# A nanobody against a viral glycosyltransferase

The binder covers a patch formed by a helix, the loop leading into it and a neighboring strand, where exposed hydrophobic side chains lie among charged ones. The target is a glycosyltransferase from a viral metagenome, and the binder is a nanobody. All structures and binding outcomes here are predictions, with no experimental measurements behind them.

Target sequence: MNITIGIMSHEPGELLERCLKSLIDIDAGVPYELKLQLTPGTNPENWNRLFAKCNGDLVCMLEDDTAALRPMWLKSLVDTMLRFPDCGLVMPVETKDGIRPDPGFVPWLNKTSQVIQTFGFCNLIRKGIDLKADENLTYFVDIDLAYQIQQANWKCYCNGHVQMLHGATQGRLSNASDIIEKQREDREYLAKKWSLQDAQA

Starting binder: EVQLVESGGGLVQAGGSLRLFCAASGFTVSSYSMAWLRQAPGKRREWVALILRAGVTFYADSVKDRFTISRDNAKNTVSLQMNSLKPEDTAIYFCARGDKGGGALWGQGTQVTVSS

A model of the two together, with the target as the first chain:
Amino acid sequence: MNITIGIMSHEPGELLERCLKSLIDIDAGVPYELKLQLTPGTNPENWNRLFAKCNGDLVCMLEDDTAALRPMWLKSLVDTMLRFPDCGLVMPVETKDGIRPDPGFVPWLNKTSQVIQTFGFCNLIRKGIDLKADENLTYFVDIDLAYQIQQANWKCYCNGHVQMLHGATQGRLSNASDIIEKQREDREYLAKKWSLQDAQA
Amino acid sequence: EVQLVESGGGLVQAGGSLRLFCAASGFTVSSYSMAWLRQAPGKRREWVALILRAGVTFYADSVKDRFTISRDNAKNTVSLQMNSLKPEDTAIYFCARGDKGGGALWGQGTQVTVSS
Repeated sequence: MNITIGIMSHEPGELLERCLKSLIDIDAGVPYELKLQLTPGTNPENWNRLFAKCNGDLVCMLEDDTAALRPMWLKSLVDTMLRFPDCGLVMPVETKDGIRPDPGFVPWLNKTSQVIQTFGFCNLIRKGIDLKADENLTYFVDIDLAYQIQQANWKCYCNGHVQMLHGATQGRLSNASDIIEKQREDREYLAKKWSLQDAQA
Repeated sequence: EVQLVESGGGLVQAGGSLRLFCAASGFTVSSYSMAWLRQAPGKRREWVALILRAGVTFYADSVKDRFTISRDNAKNTVSLQMNSLKPEDTAIYFCARGDKGGGALWGQGTQVTVSS
């Protein structure tokens, strides 16, 4: 079984260097090919270009602000894929400081659980699933891909035994009103595309 | 003032070689990750080669084993040795410095044209 790690990055920088150094320094636990998509462009366009050039039977799609923390991290994700024959995607849990899990992942810690929505920072995916990131989206590409996987009769899992560092070390926060408006538009687009109920109180 | 200036581009026959240079001023090249990218006519800019601060190098599959990124800390330059050139290597080549916030500083680019 051949494995590819694919890393998306808009441009070289400190976060990409942290990501790459973590892969050099920390034994993933399995051999893999490494592919980089280092191109200015939209997230879904770069995701599609990267996914297409990953040759493995399993593809680990990483964002460049992600880093490995512990040995055997990729082997553990691969083992989930092998243990659950219906698994099309498995993700680890996120930590922003390398020590504490992100609060949003606490319910998933130390167990393997089926999930309906995913976070795109680190996803191990079966290459044979016919996936295409929706180029109409700027945000929530990861959620759209999770629904495509499930529409193709695969399941998404979270392996809460694996943690990955995710996010900037010192916050560059995006607060522009046009970002908030585009996120709202993309949420409405997704709700229509997948017939989602968004009547939460 | 921080600048990157590329040079060494030109016209070359397929199978030939060129060496590109990137002269940096206003910062020390060994303190940053440095990269070469290229943009062919009508195509997106794509990465070609990357050198980390510690000196570890990475290459796009299309150029692996043909291109070599290196830096000369004494001259404060980064170079790209390009061997076994193909017509598909025709592009504007850009030198880039990785920014600490995840962005990059770009040079103006140098044209490489590989004739068949």

Numbering runs sequentially along each chain and follows no antibody scheme. At the start, the binder's CDR2 lies against the target helix at E17, L20 and I24, CDR3 meets the stretch from E11 to E14, and framework W47 and D61 engage the strand from K35 to L38. Each variant is made from the running best and compared with it.

1. How does predicted binding shift, if at all, with G98->V? It shifts downward. The binder's G98, in CDR3, only grazes the target's P12 and G13, and with valine no reliable pose emerges. A branched side chain may not fit so close to the target loop. The starting design remains the running best.

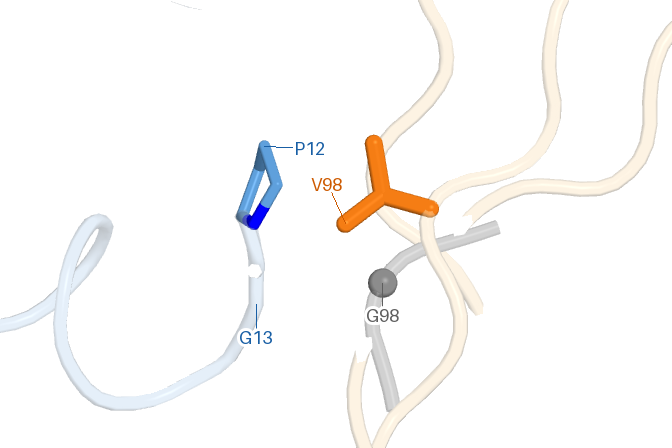
G98->V near the target's P12 and G13, with the old side chain gray, the new one orange and target residues blue. Dashes in these pictures mark polar contacts in a single prediction; the description keeps to bonds found in a majority of the models.

2. Does V56->A hurt predicted binding? No, it helps. The CDR2 valine rests on the target's I24, which alanine hardly reaches. Elsewhere, the binder's D99 gains a backbone hydrogen bond to the target's P12, although it also nears the like-charged E11. The smaller side chain may let the binder settle differently. A56 is carried forward.

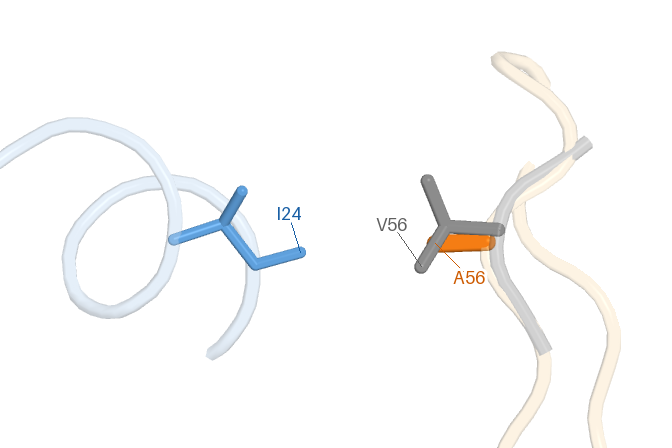
V56->A beside the target's I24.

3. Is F58->W + D99->R likely to be harmful to binding? Yes, it is predicted to be very harmful. In CDR2, F58 covers the target's hydrophobic L20, I24 and L34, while D99 in CDR3 makes backbone hydrogen bonds to P12 and E14. The variant has no dependable pose, so neither the larger ring nor the charge reversal can be singled out.

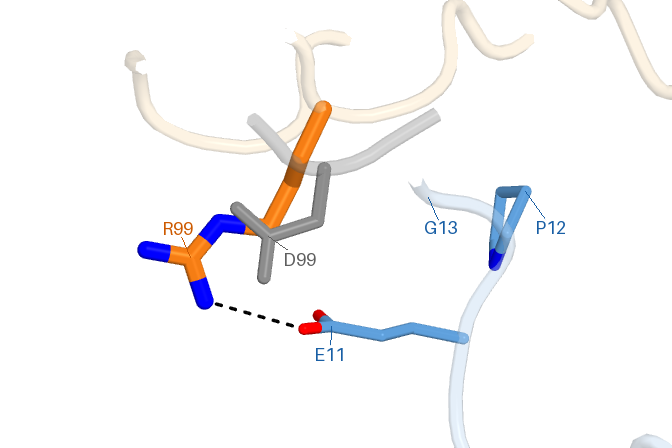
D99->R near the target's E11, P12 and G13.

4. Is L52->F a predicted upgrade? No, a large downgrade. The binder's L52, in CDR2, fits against E17 and L20 of the target helix, and phenylalanine leaves the docking uncertain. Both side chains are hydrophobic, which suggests that size or shape matters here.

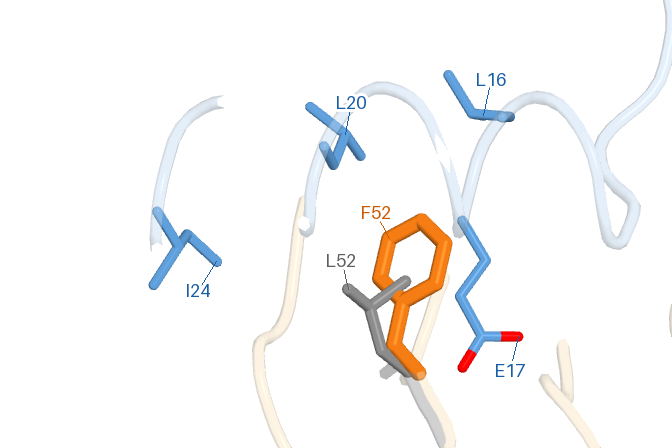
L52->F with the target's L16, E17, L20 and I24.

5. Which way, if any, does R53->N move predicted binding? Sharply downward. This CDR2 arginine lies against the target's E17, forming a salt bridge and a hydrogen bond involving the backbone. Asparagine is shorter and neutral, so it cannot keep the salt bridge, which may explain why no convincing pose is found.

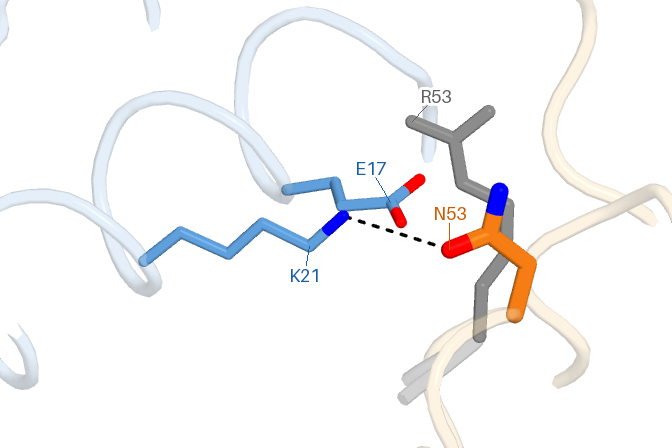
R53->N near the target's E17 and K21.

6. Does G102->K hurt the binder's modelled binding? No, it helps greatly. Neither glycine nor lysine at this CDR3 position keeps a steady contact with the target, so the contacts do not explain the gain. A positive charge may suit the acidic surface nearby, or the loop may become less flexible. K102 joins the running best.

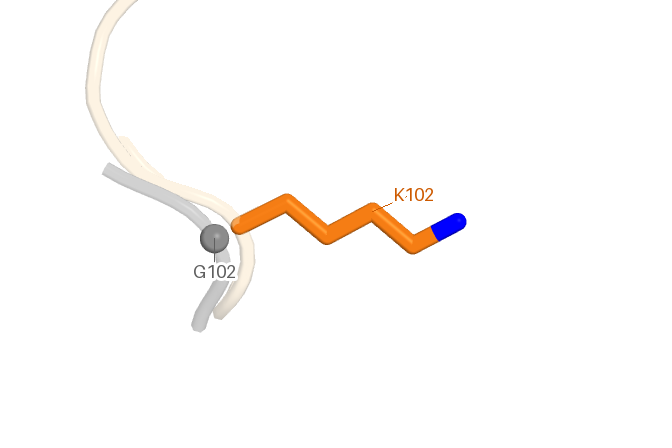
G102->K, with no target residue close enough to be drawn.

7. Is G98->S likely to be harmful? Yes, the predicted loss is large. Serine presses on the target's G13, which glycine only brushes. The binder's S33 gains a hydrogen bond to E17 and its A104 meets P12, but its D99 moves away from E11 and loses the backbone bond to P12. With valine also unfavorable, even a small side chain here seems to disturb CDR3.

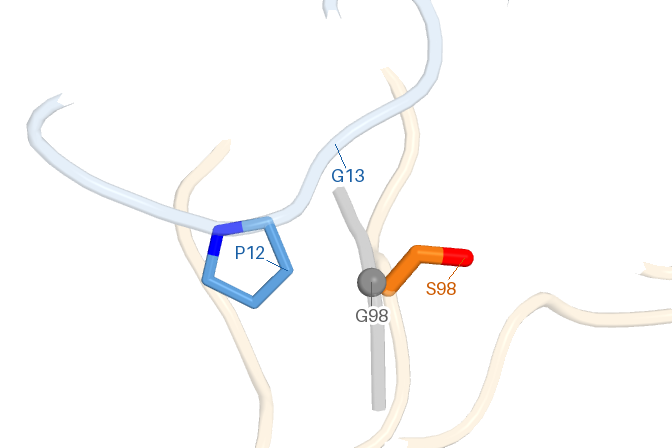
G98->S beside the target's P12 and G13.

8. Is L52->Y + R53->I + A96->S an upgrade in the prediction? No, a steep downgrade, with no trustworthy pose. The variant alters both CDR2 residues that hold the target's E17, along with a CDR3 alanine at the edge of P12. An aromatic ring at 52 and an uncharged residue at 53 each echo an earlier loss, but the three effects cannot be separated.

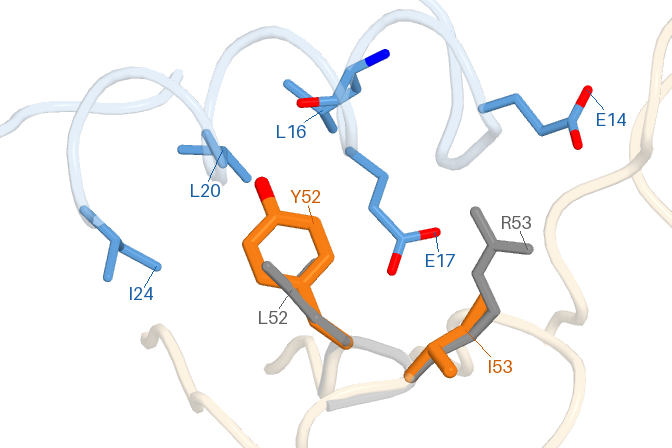
L52->Y + R53->I laid onto the earlier design's pose, with the target's E14, L16, E17, L20 and I24.

9. How does predicted binding respond to L52->A + K100->H? It falls steeply, and the pose becomes uncertain. Alanine removes most of the side chain that meets the target's E17 and L20. Histidine replaces a CDR3 lysine lying against the acidic E14 with a mostly neutral ring. Either change could be responsible.

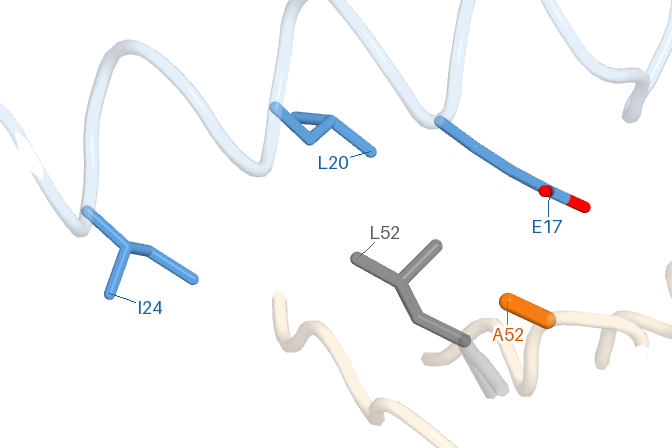
L52->A near the target's E17, L20 and I24.

10. Does R53->K + G98->S + D99->E hurt predicted binding? Yes, it hurts. K53 still touches the target's E17 but lacks arginine's salt bridge and hydrogen bond, so charge alone seems insufficient. S98 again presses on G13, and E99 keeps the backbone bond to E14 but not to P12. The binder's K100 leaves E14, and new contacts from its S33, R45 and G101 evidently do not compensate. The running best is unchanged.

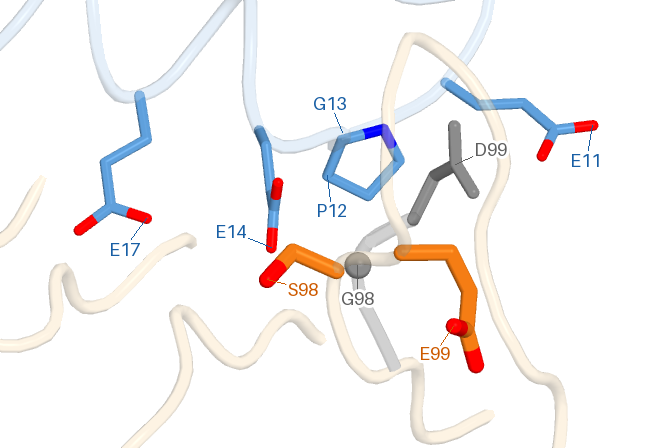
D99->E + G98->S with the target's E11, P12, G13, E14 and E17.

11. Is L52->Q + R53->N likely to harm binding? Yes, severely, according to the prediction, which finds no reliable pose. Glutamine puts a polar group where leucine meets the target's L20, and asparagine gives up the salt bridge to E17. Since R53->N is very damaging alone, this says little about glutamine.

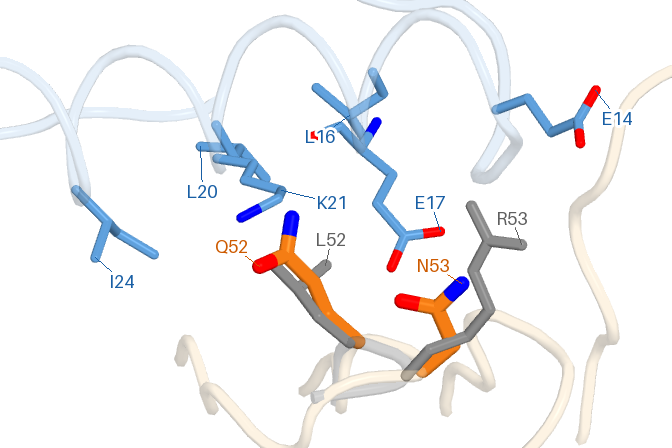
L52->Q + R53->N laid onto the earlier design's pose, with the target's E14, L16, E17, L20, K21 and I24.

12. Is S33->L + D99->E a predicted upgrade? Yes, an upgrade. In CDR1, leucine packs against the target's P12 and E17, which serine only skims. E99 keeps the backbone bond to E14, loses the one to P12 and sits clear of the like-charged E11. The binder's G101 gains backbone bonds to E14 and L15 and its R45 reaches P40, while K100 and D61 lose some packing. Better filling and less repulsion may both contribute, and both replacements are kept.

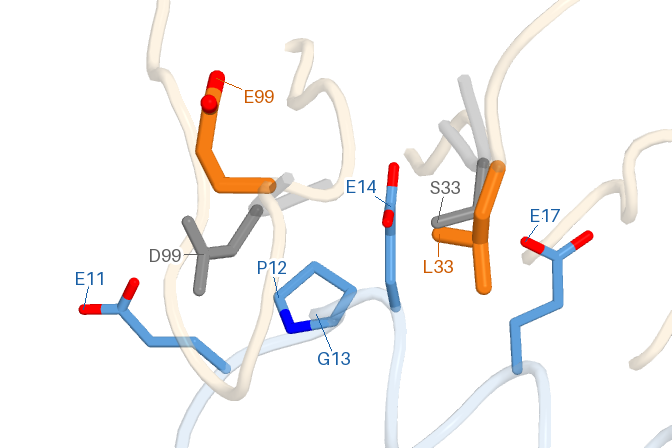
D99->E + S33->L with the target's E11, P12, G13, E14 and E17.

13. What happens to predicted binding with A96->E? It drops sharply. Like alanine, glutamate has little contact with the target's P12, but the binder's L33 and A35 both lose their packing on that proline, and its R45 leaves P40. Contacts regained by D61, E99 and K100 do not offset this. A larger, charged residue at the base of CDR3 probably unsettles the fit around P12.

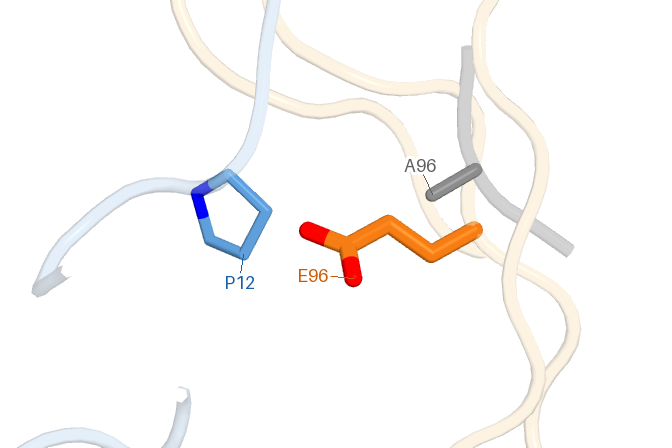
A96->E near the target's P12.

14. Does L33->M + K102->R + G103->R hurt modelled binding? No, it helps. Methionine keeps the contacts with the target's P12 and E17 and adds G13. In the running best, K102 now forms salt bridges with the target's D64 and D65; arginine preserves both, with less packing. R103 only skirts E11 through E14, and the binder's W106 gains a hydrogen bond to E11. All three are carried forward, with the credit undivided.

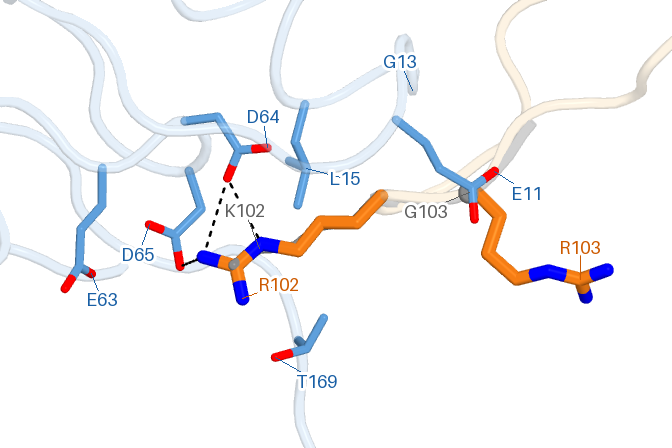
K102->R + G103->R with the target's E11, G13, L15, E63, D64, D65 and T169.

15. Is E99->D + R102->G + R103->G likely to be harmful? Yes, it is predicted to weaken binding. D99 keeps the backbone bond to the target's E14, but G102 cannot form the salt bridges to D64 and D65. The binder's G101 and W106 also lose their hydrogen bonds. The result fits a role for positive charge in CDR3, though no single replacement is isolated.

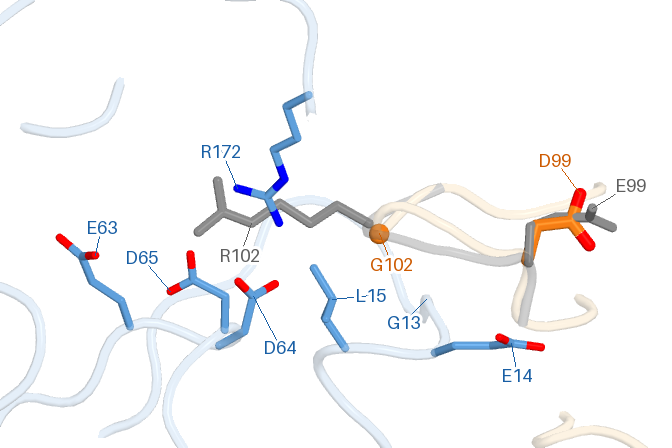
R102->G + E99->D with the target's G13, E14, L15, E63, D64, D65 and R172.

16. Is L52->W an upgrade in predicted binding? No, a major downgrade. Leucine now contacts the target's E17, L20 and K21, whereas tryptophan yields no credible pose. As with phenylalanine, a rigid ring appears to fit poorly against the helix.

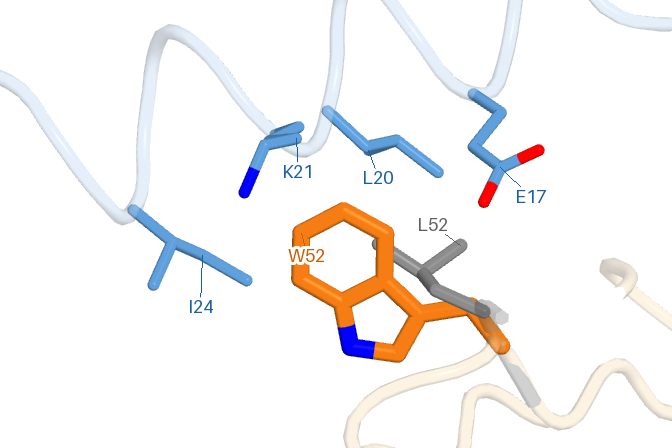
L52->W with the target's E17, L20, K21 and I24.

17. How does predicted binding shift with M33->K + G101->I? Far downward, with no settled pose. Lysine brings a charge to where methionine covers the target's P12, G13 and E17. Isoleucine may restrict the CDR3 backbone where G101 bonds to E14 and L15. Either or both could cause the loss.

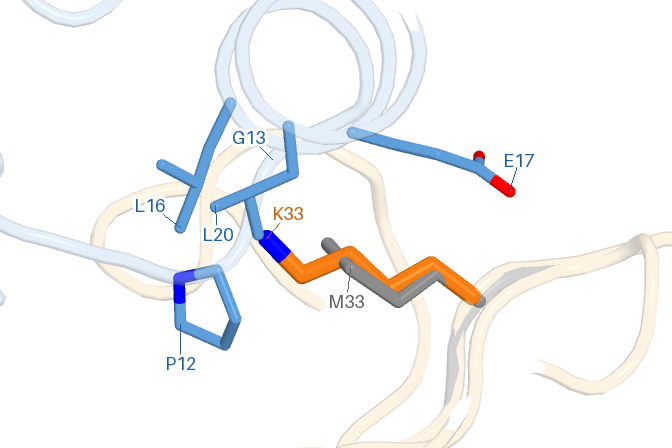
M33->K laid onto the earlier design's pose, with the target's P12, G13, L16, E17 and L20.

18. Does L50->I hurt predicted binding? No, it is essentially unchanged. Both versions of this CDR2 residue lie loosely near the target's L16, L20, L36 and L38, and only leucine also brushes P12. Such light contact may explain the tolerance. The running best keeps L50.

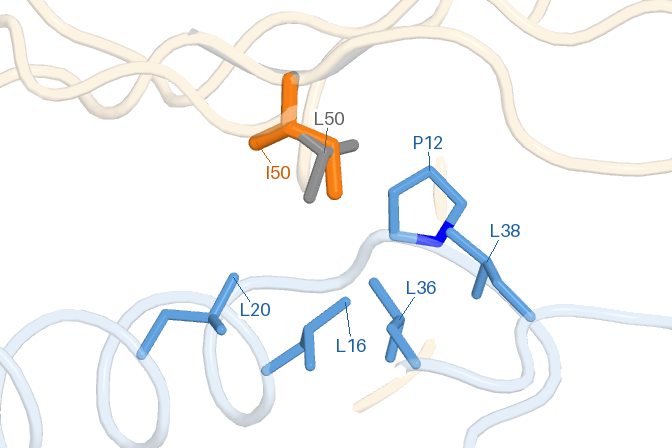
L50->I with the target's P12, L16, L20, L36 and L38.

The overall best is variant 14, which differs from the start by S33->M + V56->A + D99->E + G102->R + G103->R. It has a confidently modelled interface and is predicted to bind far better than the starting design.

Final binder: EVQLVESGGGLVQAGGSLRLFCAASGFTVSSYMMAWLRQAPGKRREWVALILRAGATFYADSVKDRFTISRDNAKNTVSLQMNSLKPEDTAIYFCARGEKGRRALWGQGTQVTVSS

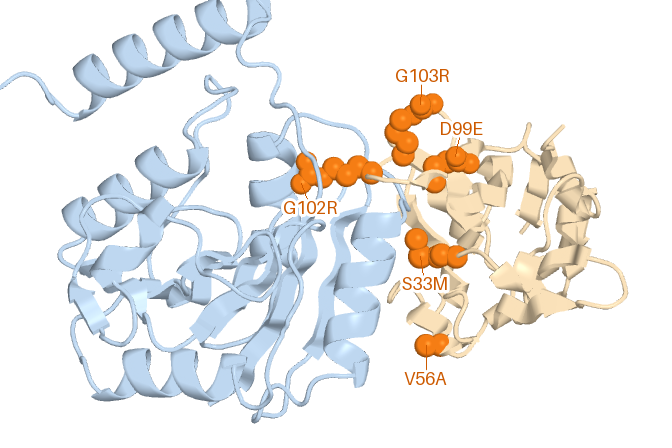
The final complex, with the target pale blue, the binder pale orange and the side chains that differ from the start as orange spheres.

Along the target helix, the predictions favor leucine at binder position 52, arginine at 53 to pair with E14 and E17, and alanine over valine at 56. The binder's F58 covers L20, I24 and L34, while its W47 and D61 hold the strand. None of these three is varied alone, so their importance is inferred from contacts.

At the target loop, the favored designs have leucine or methionine at binder position 33 against P12, with small residues at 96 and 98. The binder's E99 and G101 supply backbone hydrogen bonds, and its W106 bonds to E11. Position 102 favors lysine or arginine, within reach of the target's D64 and D65.

The predictions argue against aromatic rings at binder position 52, losing arginine at 53, glutamate at 96 and replacing glycine at 98.